Interviewer: The starting design is a nanobody against an AAA domain-containing protein of the endonuclease GajA/Old nuclease/RecF-like group, from Cyanophyceae.

Target: MEKIEIKEFAGIKDITIEVKQINILIGPQASGKSIIAKLLYYFKNFIFEIMDAAEELKSVRDLNKEYQQKFKDYFPPSSWGNRNFSIRYYLNLDSIEISRKKPRLKLKHLT

Starting nanobody: QVQLVESGGGLVQPGRSLRLSCAASGYVTVGFSMAWYRQAPGKQRELVASIRSSGRTNYADSVKGRFTISRDNGKNTVYLQMNSLKPEDTAVYYCNVMYGGYWGQGTQVTVSS

The two are predicted to dock like this:
Amino acid sequence: MEKIEIKEFAGIKDITIEVKQINILIGPQASGKSIIAKLLYYFKNFIFEIMDAAEELKSVRDLNKEYQQKFKDYFPPSSWGNRNFSIRYYLNLDSIEISRKKPRLKLKHLT
Amino acid sequence: QVQLVESGGGLVQPGRSLRLSCAASGYVTVGFSMAWYRQAPGKQRELVASIRSSGRTNYADSVKGRFTISRDNGKNTVYLQMNSLKPEDTAVYYCNVMYGGYWGQGTQVTVSS
Repeated sequence: MEKIEIKEFAGIKDITIEVKQINILIGPQASGKSIIAKLLYYFKNFIFEIMDAAEELKSVRDLNKEYQQKFKDYFPPSSWGNRNFSIRYYLNLDSIEISRKKPRLKLKHLT
Repeated sequence: QVQLVESGGGLVQPGRSLRLSCAASGYVTVGFSMAWYRQAPGKQRELVASIRSSGRTNYADSVKGRFTISRDNGKNTVYLQMNSLKPEDTAVYYCNVMYGGYWGQGTQVTVSS
């Protein structure tokens, strides 16, 4: 099971998408759907990096800090909108949440 | 639109070197995990080298010490430096966005005397 929930981010008010629906979002005009594709790319990279770190018994804290910065680089803060937001990505029993409660950005891995 | 364009392949003699490039465009950044795969005729595609977002690299045993993966985030480009090429390295080489499922068109490398 793979899905993403987006609330109040980058002009998106509230949406939940199952990943098997992603082919529908990529239709003839994919430009308006690039935010969702970028979010999926970001979260997939993060979750697999966490799995690699766990297998090698390495700290996840530095990886979390790195990915908070990568989020700001990949999604410039000027593009977020002015509201607090939350985005949650689910892969089976795991989830990743990135949220903004001004001025703080939080990135969490939940199992 | 995501595009990955491989280049730098060719026909070379054993022992020579080639440098492959993979230019990414669209929303893909090579600052995340990237990989090179290769596929010889009649064989399954195999991982050659990978570079993680942290910069950590990994190599197939058959190429370790001869191949080096690197990237230039400013040019949004991933490289594969291939030294001491052998006939067994003959394949189509593909750039891949790990965890995103995007592939380039491939570039042919042929090592033959």

How does it sit?

Designer: All structures and binding effects here are computed estimates, not measurements. Numbering is sequential along each chain, without an antibody scheme. The binder's CDR1 lies against the target's helices, with Phe32 among several tyrosines. CDR2 faces the target's acidic Glu49, Asp52, Glu56 and Glu66, while CDR3 meets its Tyr41, Lys44, Asn45 and Phe48. Each variant is compared with the parent sequence, the best design so far.

Interviewer: Consider Y27I/T29M in CDR1. Tyr27 rests on target Ala37 and Lys38, its backbone bonding to Tyr74. Thr29 rests on that tyrosine, its backbone bonding to target Tyr41. Does predicted binding rise, fall or hold?

Designer: It falls sharply, and no reliable pose emerges. Losing the ring or crowding in a long methionine could be responsible.

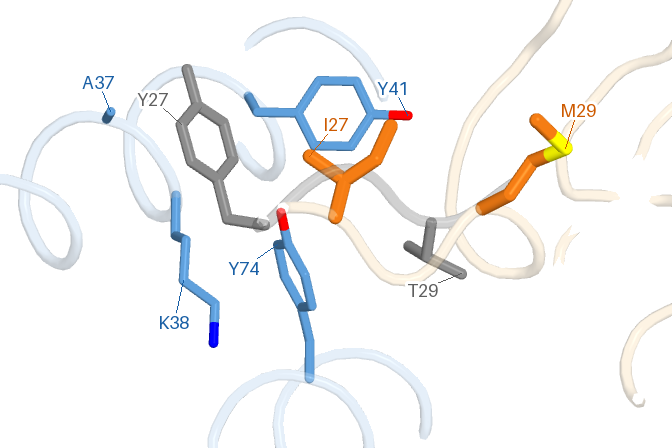
Y27I/T29M laid onto the parent's pose near target Ala37, Lys38, Tyr41 and Tyr74, with old side chains gray, new ones orange and target residues blue. In every panel, a dashed line is a polar contact in that particular model; some don't hold up in repeat predictions, and the text doesn't count them.

Interviewer: In S53D/Y99T, Ser53 hydrogen-bonds to target Glu49, Glu66 and Tyr67, and Tyr99 lies against target Lys44, Asn45 and Phe48. Would skipping this variant mean missing a better binder?

Designer: No, predicted binding declines steeply, with no convincing placement. Aspartate is probably repelled by the glutamates, and threonine offers less surface than a ring.

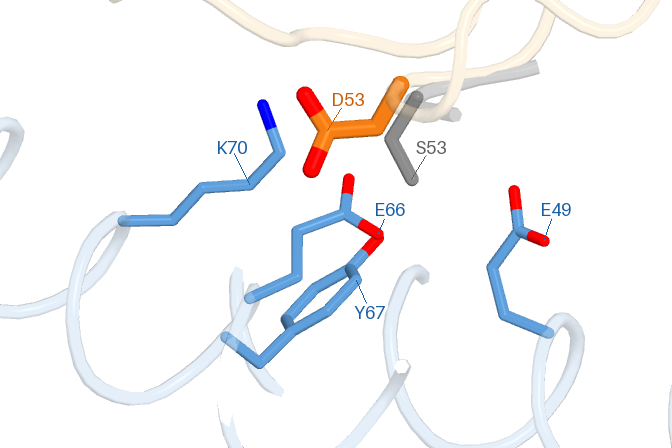
S53D laid onto the parent's pose near target Glu49, Glu66 and Tyr67.

Interviewer: Phe32 touches target Tyr41, Tyr42, Asn45, Tyr67, Lys70 and Tyr74, while CDR3's Met98 has no stable partner. Could F32L/M98Q boost affinity?

Designer: No, it likely reduces it greatly, and the complex is poorly defined. I suspect leucine cannot fill that aromatic pocket, though the glutamine may contribute.

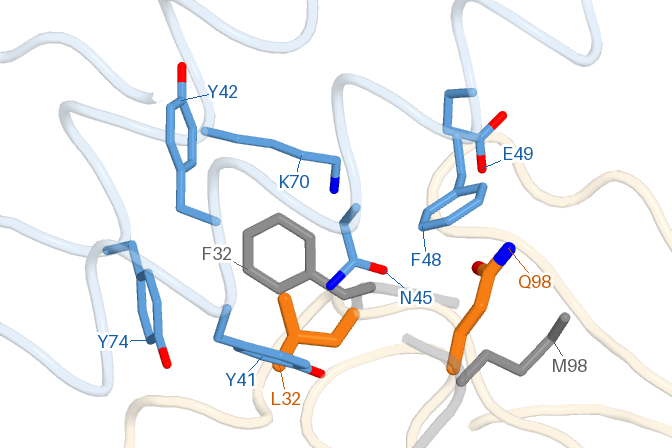
F32L/M98Q laid onto the parent's pose near target Tyr41, Tyr42, Asn45 and Tyr74.

Interviewer: Thr29 contacts target Tyr41 and Tyr74, and Gly31's backbone bonds to target Lys70. Is T29S/G31S worth synthesizing for tighter binding?

Designer: Yes, it is predicted to bind better, and becomes the parent sequence. Both backbone hydrogen bonds survive, though Ser29 loses the packing on Tyr74. No added contact explains the gain; replacing glycine may steady the loop.

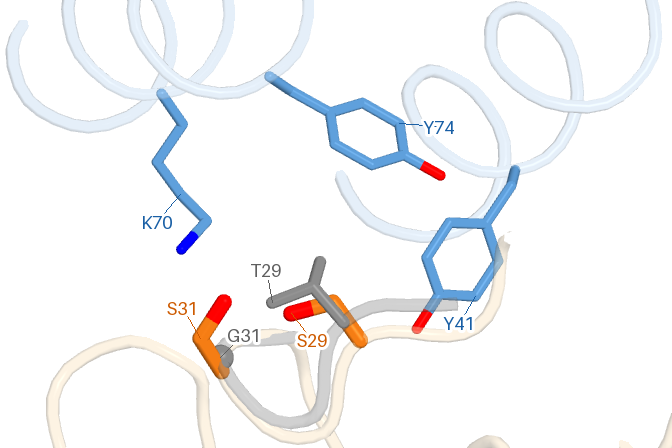
T29S/G31S beside target Tyr41, Lys70 and Tyr74.

Interviewer: Phe32 occupies the tyrosine pocket, and the binder's Arg52 forms salt bridges with target Asp52 and Glu56. Is the design improved by F32W/R52Y?

Designer: It appears not; predicted binding is far worse, without a dependable pose. Tryptophan may be too bulky, and tyrosine cannot form salt bridges.

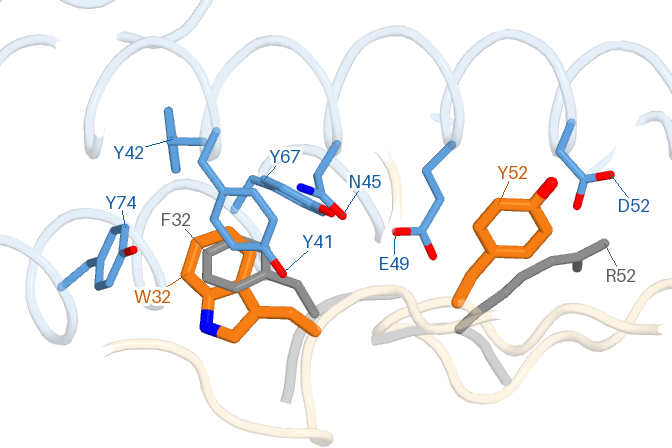
F32W/R52Y beside target Tyr41, Tyr42, Glu49 and Asp52.

Interviewer: Consider R52K/N58K in CDR2. Arg52 makes those same bridges, and the binder's Asn58 has no regular contact. What happens to binding?

Designer: It is predicted to stay about level, so the parent stays. The binder's Lys52 bridges to target Asp52, and its new Lys58 takes over target Glu56. Two lysines seem to share one arginine's job.

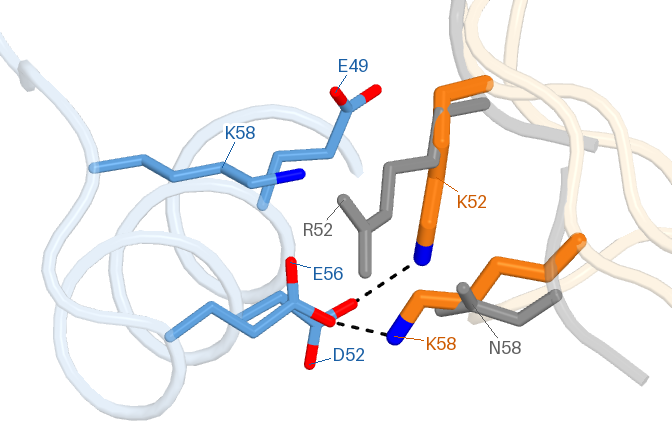
R52K/N58K beside target Glu49, Asp52, Glu56 and Lys58.

Interviewer: Tyr27 now leans on target Ala37 and Tyr41, and Ser29's backbone bonds to that tyrosine. Would dropping Y27F/S29Y cost me a better binder?

Designer: No, modelled binding declines. Phe27 keeps those contacts and adds target Lys38, while Tyr29 keeps the bond and rests on target Tyr74. The extra contacts don't explain the loss.

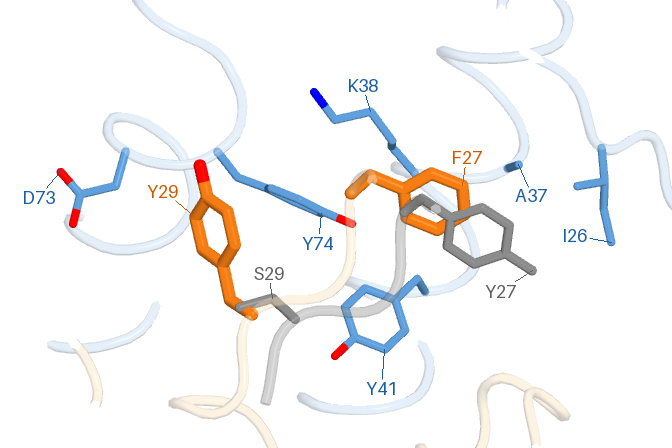
Y27F/S29Y beside target Ala37, Lys38, Tyr41 and Tyr74.

Interviewer: With Phe32 in its pocket and Tyr99 against target Tyr41, Lys44 and Asn45, could F32M/Y99R strengthen binding?

Designer: No, it is expected to weaken it greatly, and the binder finds no settled position. Methionine lacks a flat ring, and arginine may be repelled by target Lys44.

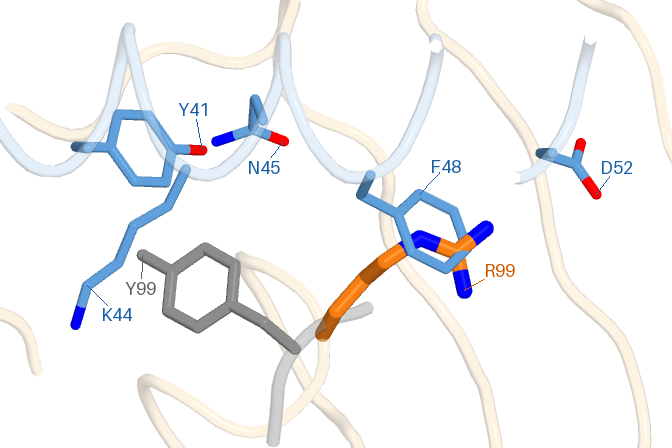
Y99R laid onto the parent's pose near target Tyr41, Lys44 and Asn45.

Interviewer: F32W/Y99N changes the same pocket residue and the same neighbor of target Lys44. Is it worth making?

Designer: No, predicted binding is much worse, again with no trustworthy pose. Both tryptophan variants fare badly, suggesting a size limit in the pocket, but neither isolates that substitution.

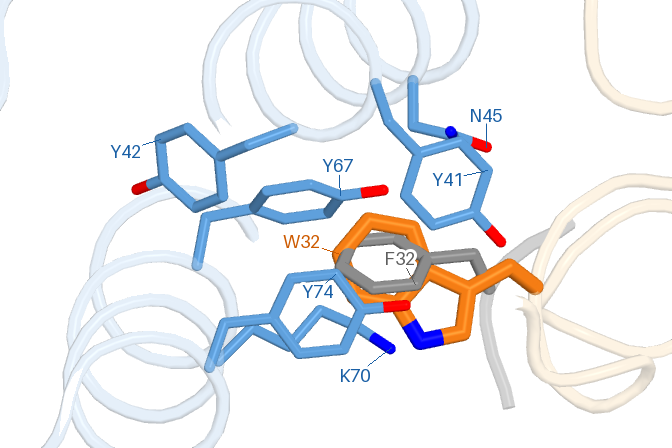
F32W beside target Tyr41, Tyr42, Tyr67 and Tyr74.

Interviewer: The binder's Arg52 bridges to target Asp52 and Glu56, while its Arg56 sits near the like-charged target Lys58. Is R52A/R56H an improvement?

Designer: Apparently not; predicted binding drops heavily and the placement is uncertain. Unlike the lysine variant, this one strips positive charge from a loop facing acids, which probably outweighs any relief from repulsion.

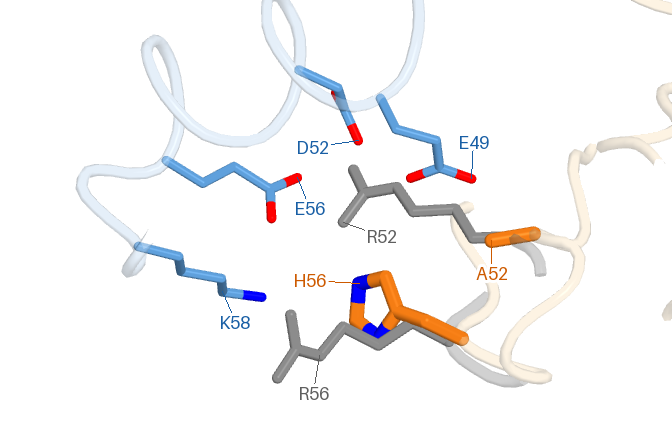
R52A/R56H laid onto the parent's pose near target Asp52, Glu56 and Lys58.

Interviewer: Consider S33Y/Y99H. CDR1's Ser33 hydrogen-bonds to target Glu49, and Tyr99 lies against target Tyr41, Lys44 and Asn45. Is binding raised, lowered or preserved?

Designer: Raised, in the prediction, and this becomes the parent sequence. Tyr33 trades the hydrogen bond for packing on target Phe48, His99 touches Lys44, and the binder's Met98 reaches Asn45. The new aromatic contact may help, as may a more compact ring in CDR3.

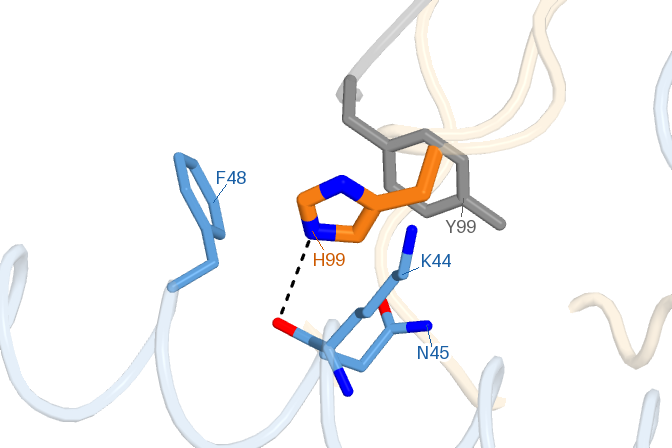
Y99H beside target Lys44, Asn45 and Phe48, with the old binder laid onto the new pose.

Interviewer: Met34, in CDR1, only grazes target Tyr41, and Met98 now lies on target Lys44, Asn45 and Phe48. Would leaving out M34S/M98L mean missing a better binder?

Designer: Yes, it is predicted to bind better, and is carried forward. Ser34 makes no lasting contact, but Leu98 meets target Tyr41 and Lys44. The binder's Val28 and Tyr102 also reach Tyr41, and His99 takes over Phe48 from Tyr33. Together, the substitutions may let the binder close around Tyr41.

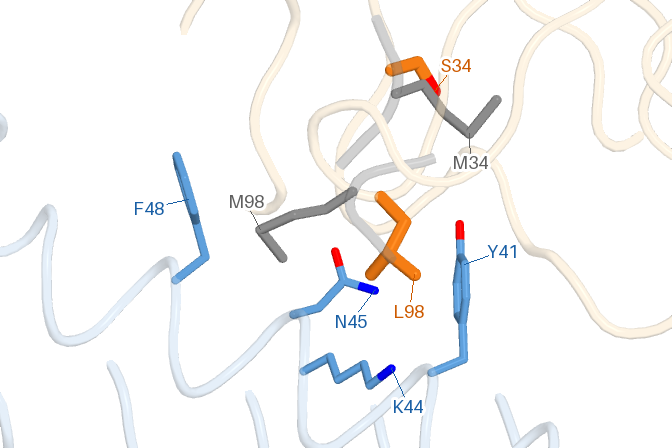
M34S/M98L beside target Tyr41, Lys44, Asn45 and Phe48.

Interviewer: Val28 rests on target Tyr41, and His99 on target Phe48. Could V28A/H99Y boost affinity?

Designer: No, it likely reduces it greatly. Tyr99 still meets Phe48, but Ala28 hardly reaches Tyr41. Despite gains elsewhere, the binder's Val97 leaves Tyr41 and Leu98 leaves Lys44. The smaller residue and larger ring may jointly disturb that packing.

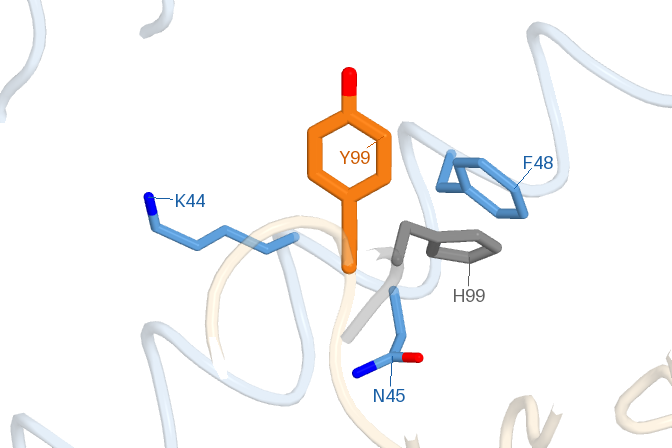
H99Y beside target Lys44, Asn45 and Phe48.

Interviewer: Tyr27 lies on target Ala37 and Lys38, and Phe32 remains among the target's tyrosines. Does Y27E/F32L merit synthesis?

Designer: No, it is predicted to bind far worse, with no credible pose. Glutamate might pair with Lys38, but losing both rings probably costs more.

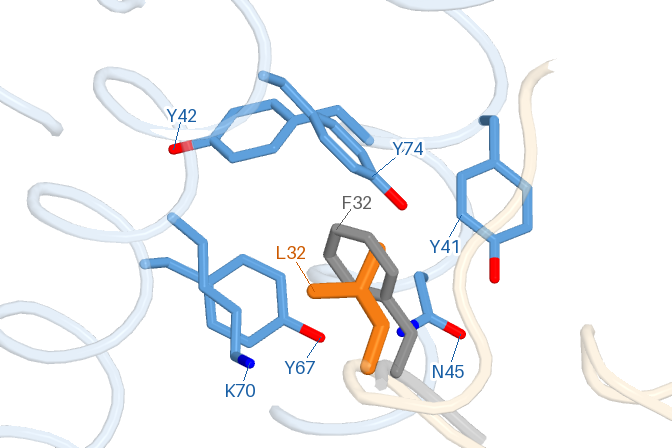
F32L beside target Tyr41, Tyr42, Tyr67 and Tyr74.

Interviewer: Tyr33 now just brushes target Tyr41 and Asn45, and the binder's Arg56 scarcely reaches target Glu56. Is the design improved by Y33V/R56H?

Designer: It appears not; predicted binding is about the same, so the parent stays. Val33 touches target Phe48 and Glu49, its backbone bonding to Asn45, and His56 hydrogen-bonds to target Lys58. Lost packing elsewhere may offset these gains. This tolerance points toward R52A as the trouble in R52A/R56H, although the parent differs.

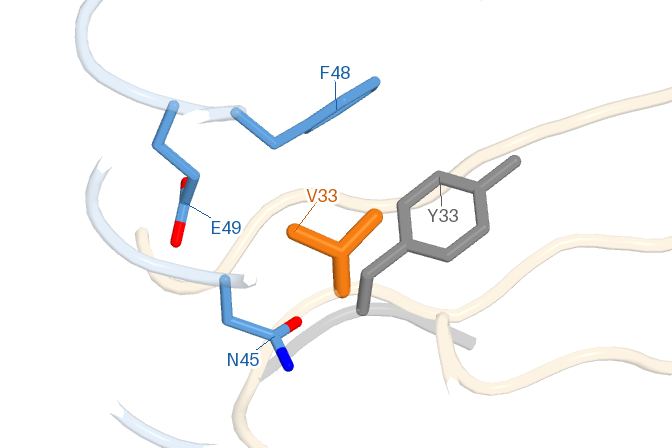
Y33V beside target Asn45, Phe48 and Glu49.

Interviewer: Consider R56N/L98P. The binder's Arg56 grazes target Glu56, and Leu98 sits against target Tyr41 and Lys44. Which way does binding go?

Designer: Down, by prediction. Asn56 has no stable partner, Pro98 only skims Tyr41 and Asn45, and the binder's Val97 and Tyr102 both leave Tyr41. Proline's restricted backbone may reshape CDR3.

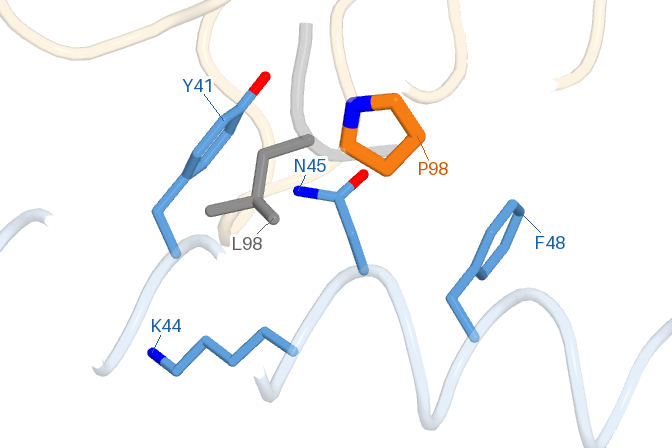
L98P beside target Tyr41, Lys44, Asn45 and Phe48.

Interviewer: Ser53 hydrogen-bonds to target Glu49 and Glu66, and His99 rests on target Phe48. Would I miss a better binder by dropping S53R/H99M?

Designer: No, computed binding declines sharply. Arg53 forms salt bridges with both glutamates and Met99 keeps Phe48, but the pose shifts, and CDR1 loses its contact with target Ala37 and its bond to Lys70. Arginine's charge suits the site, but its length may displace the binder.

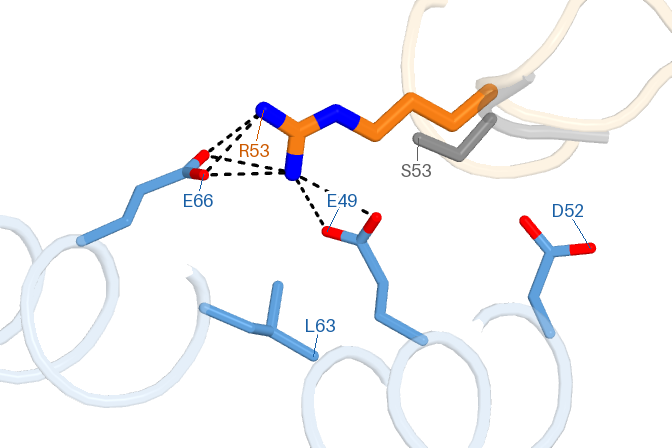
S53R beside target Glu49 and Glu66, with the old binder laid onto the new pose.

Interviewer: Val28 and Leu98 both touch target Tyr41, and Leu98 also meets Lys44. Could V28A/L98P tighten binding?

Designer: No, it is expected to weaken it. Ala28 still touches Tyr41, but Pro98 moves to target Phe48, and the binder's Ser53 loses its backbone bond to Glu49. Both proline variants loosen this position's contact with Tyr41, a plausible shared cause.

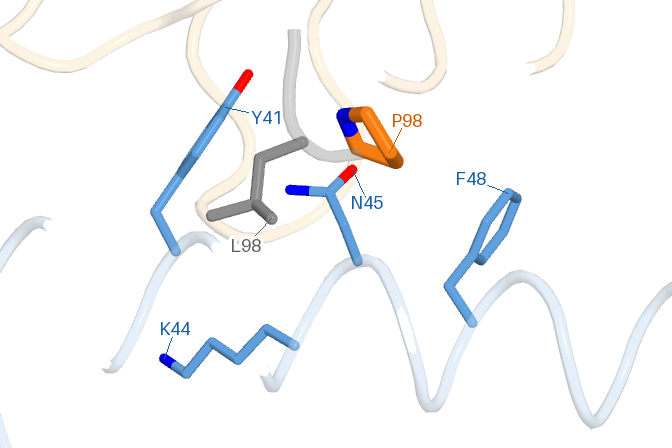
L98P near target Tyr41, Lys44 and Phe48.

Interviewer: Which design comes out best?

Designer: The one carrying T29S/G31S/S33Y/M34S/M98L/Y99H. It is predicted to bind far better than the start, with moderate confidence in the interface.

Its sequence: QVQLVESGGGLVQPGRSLRLSCAASGYVSVSFYSAWYRQAPGKQRELVASIRSSGRTNYADSVKGRFTISRDNGKNTVYLQMNSLKPEDTAVYYCNVLHGGYWGQGTQVTVSS

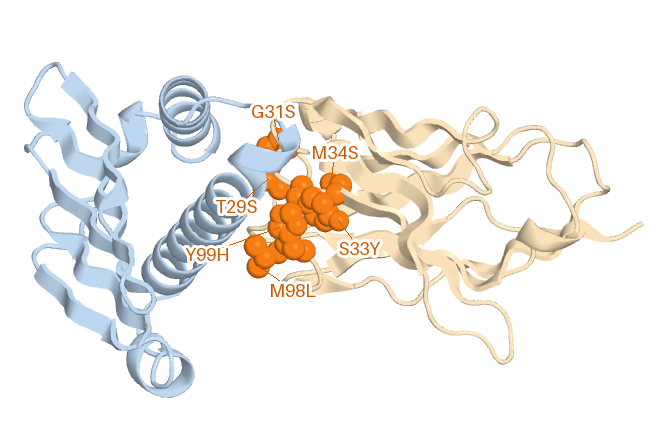
The whole final complex, with the target pale blue, the binder pale orange and side chains that differ from the start as orange spheres.

Interviewer: So what does this target want from a binder?

Designer: Substitutions come in pairs, so single positions are inferences. The predictions favor Phe32 in the target's tyrosine pocket and Tyr27 over its Ala37 and Lys38. They favor small serines at binder positions 29 and 31, whose backbones bond to target Tyr41 and Lys70. Target Tyr41 is best surrounded by the binder's Val28, Val97, Leu98 and Tyr102, with compact His99 on target Phe48. The acidic patch suits a positive charge at binder position 52 and a small hydrogen-bonding serine at 53, while 33 and 56 look more forgiving.

They disfavor replacing Phe32, losing the ring at 27, charging position 53 either way, or putting proline at 98. Added contacts or salt bridges are not expected to help if they pull the rest of the interface out of place.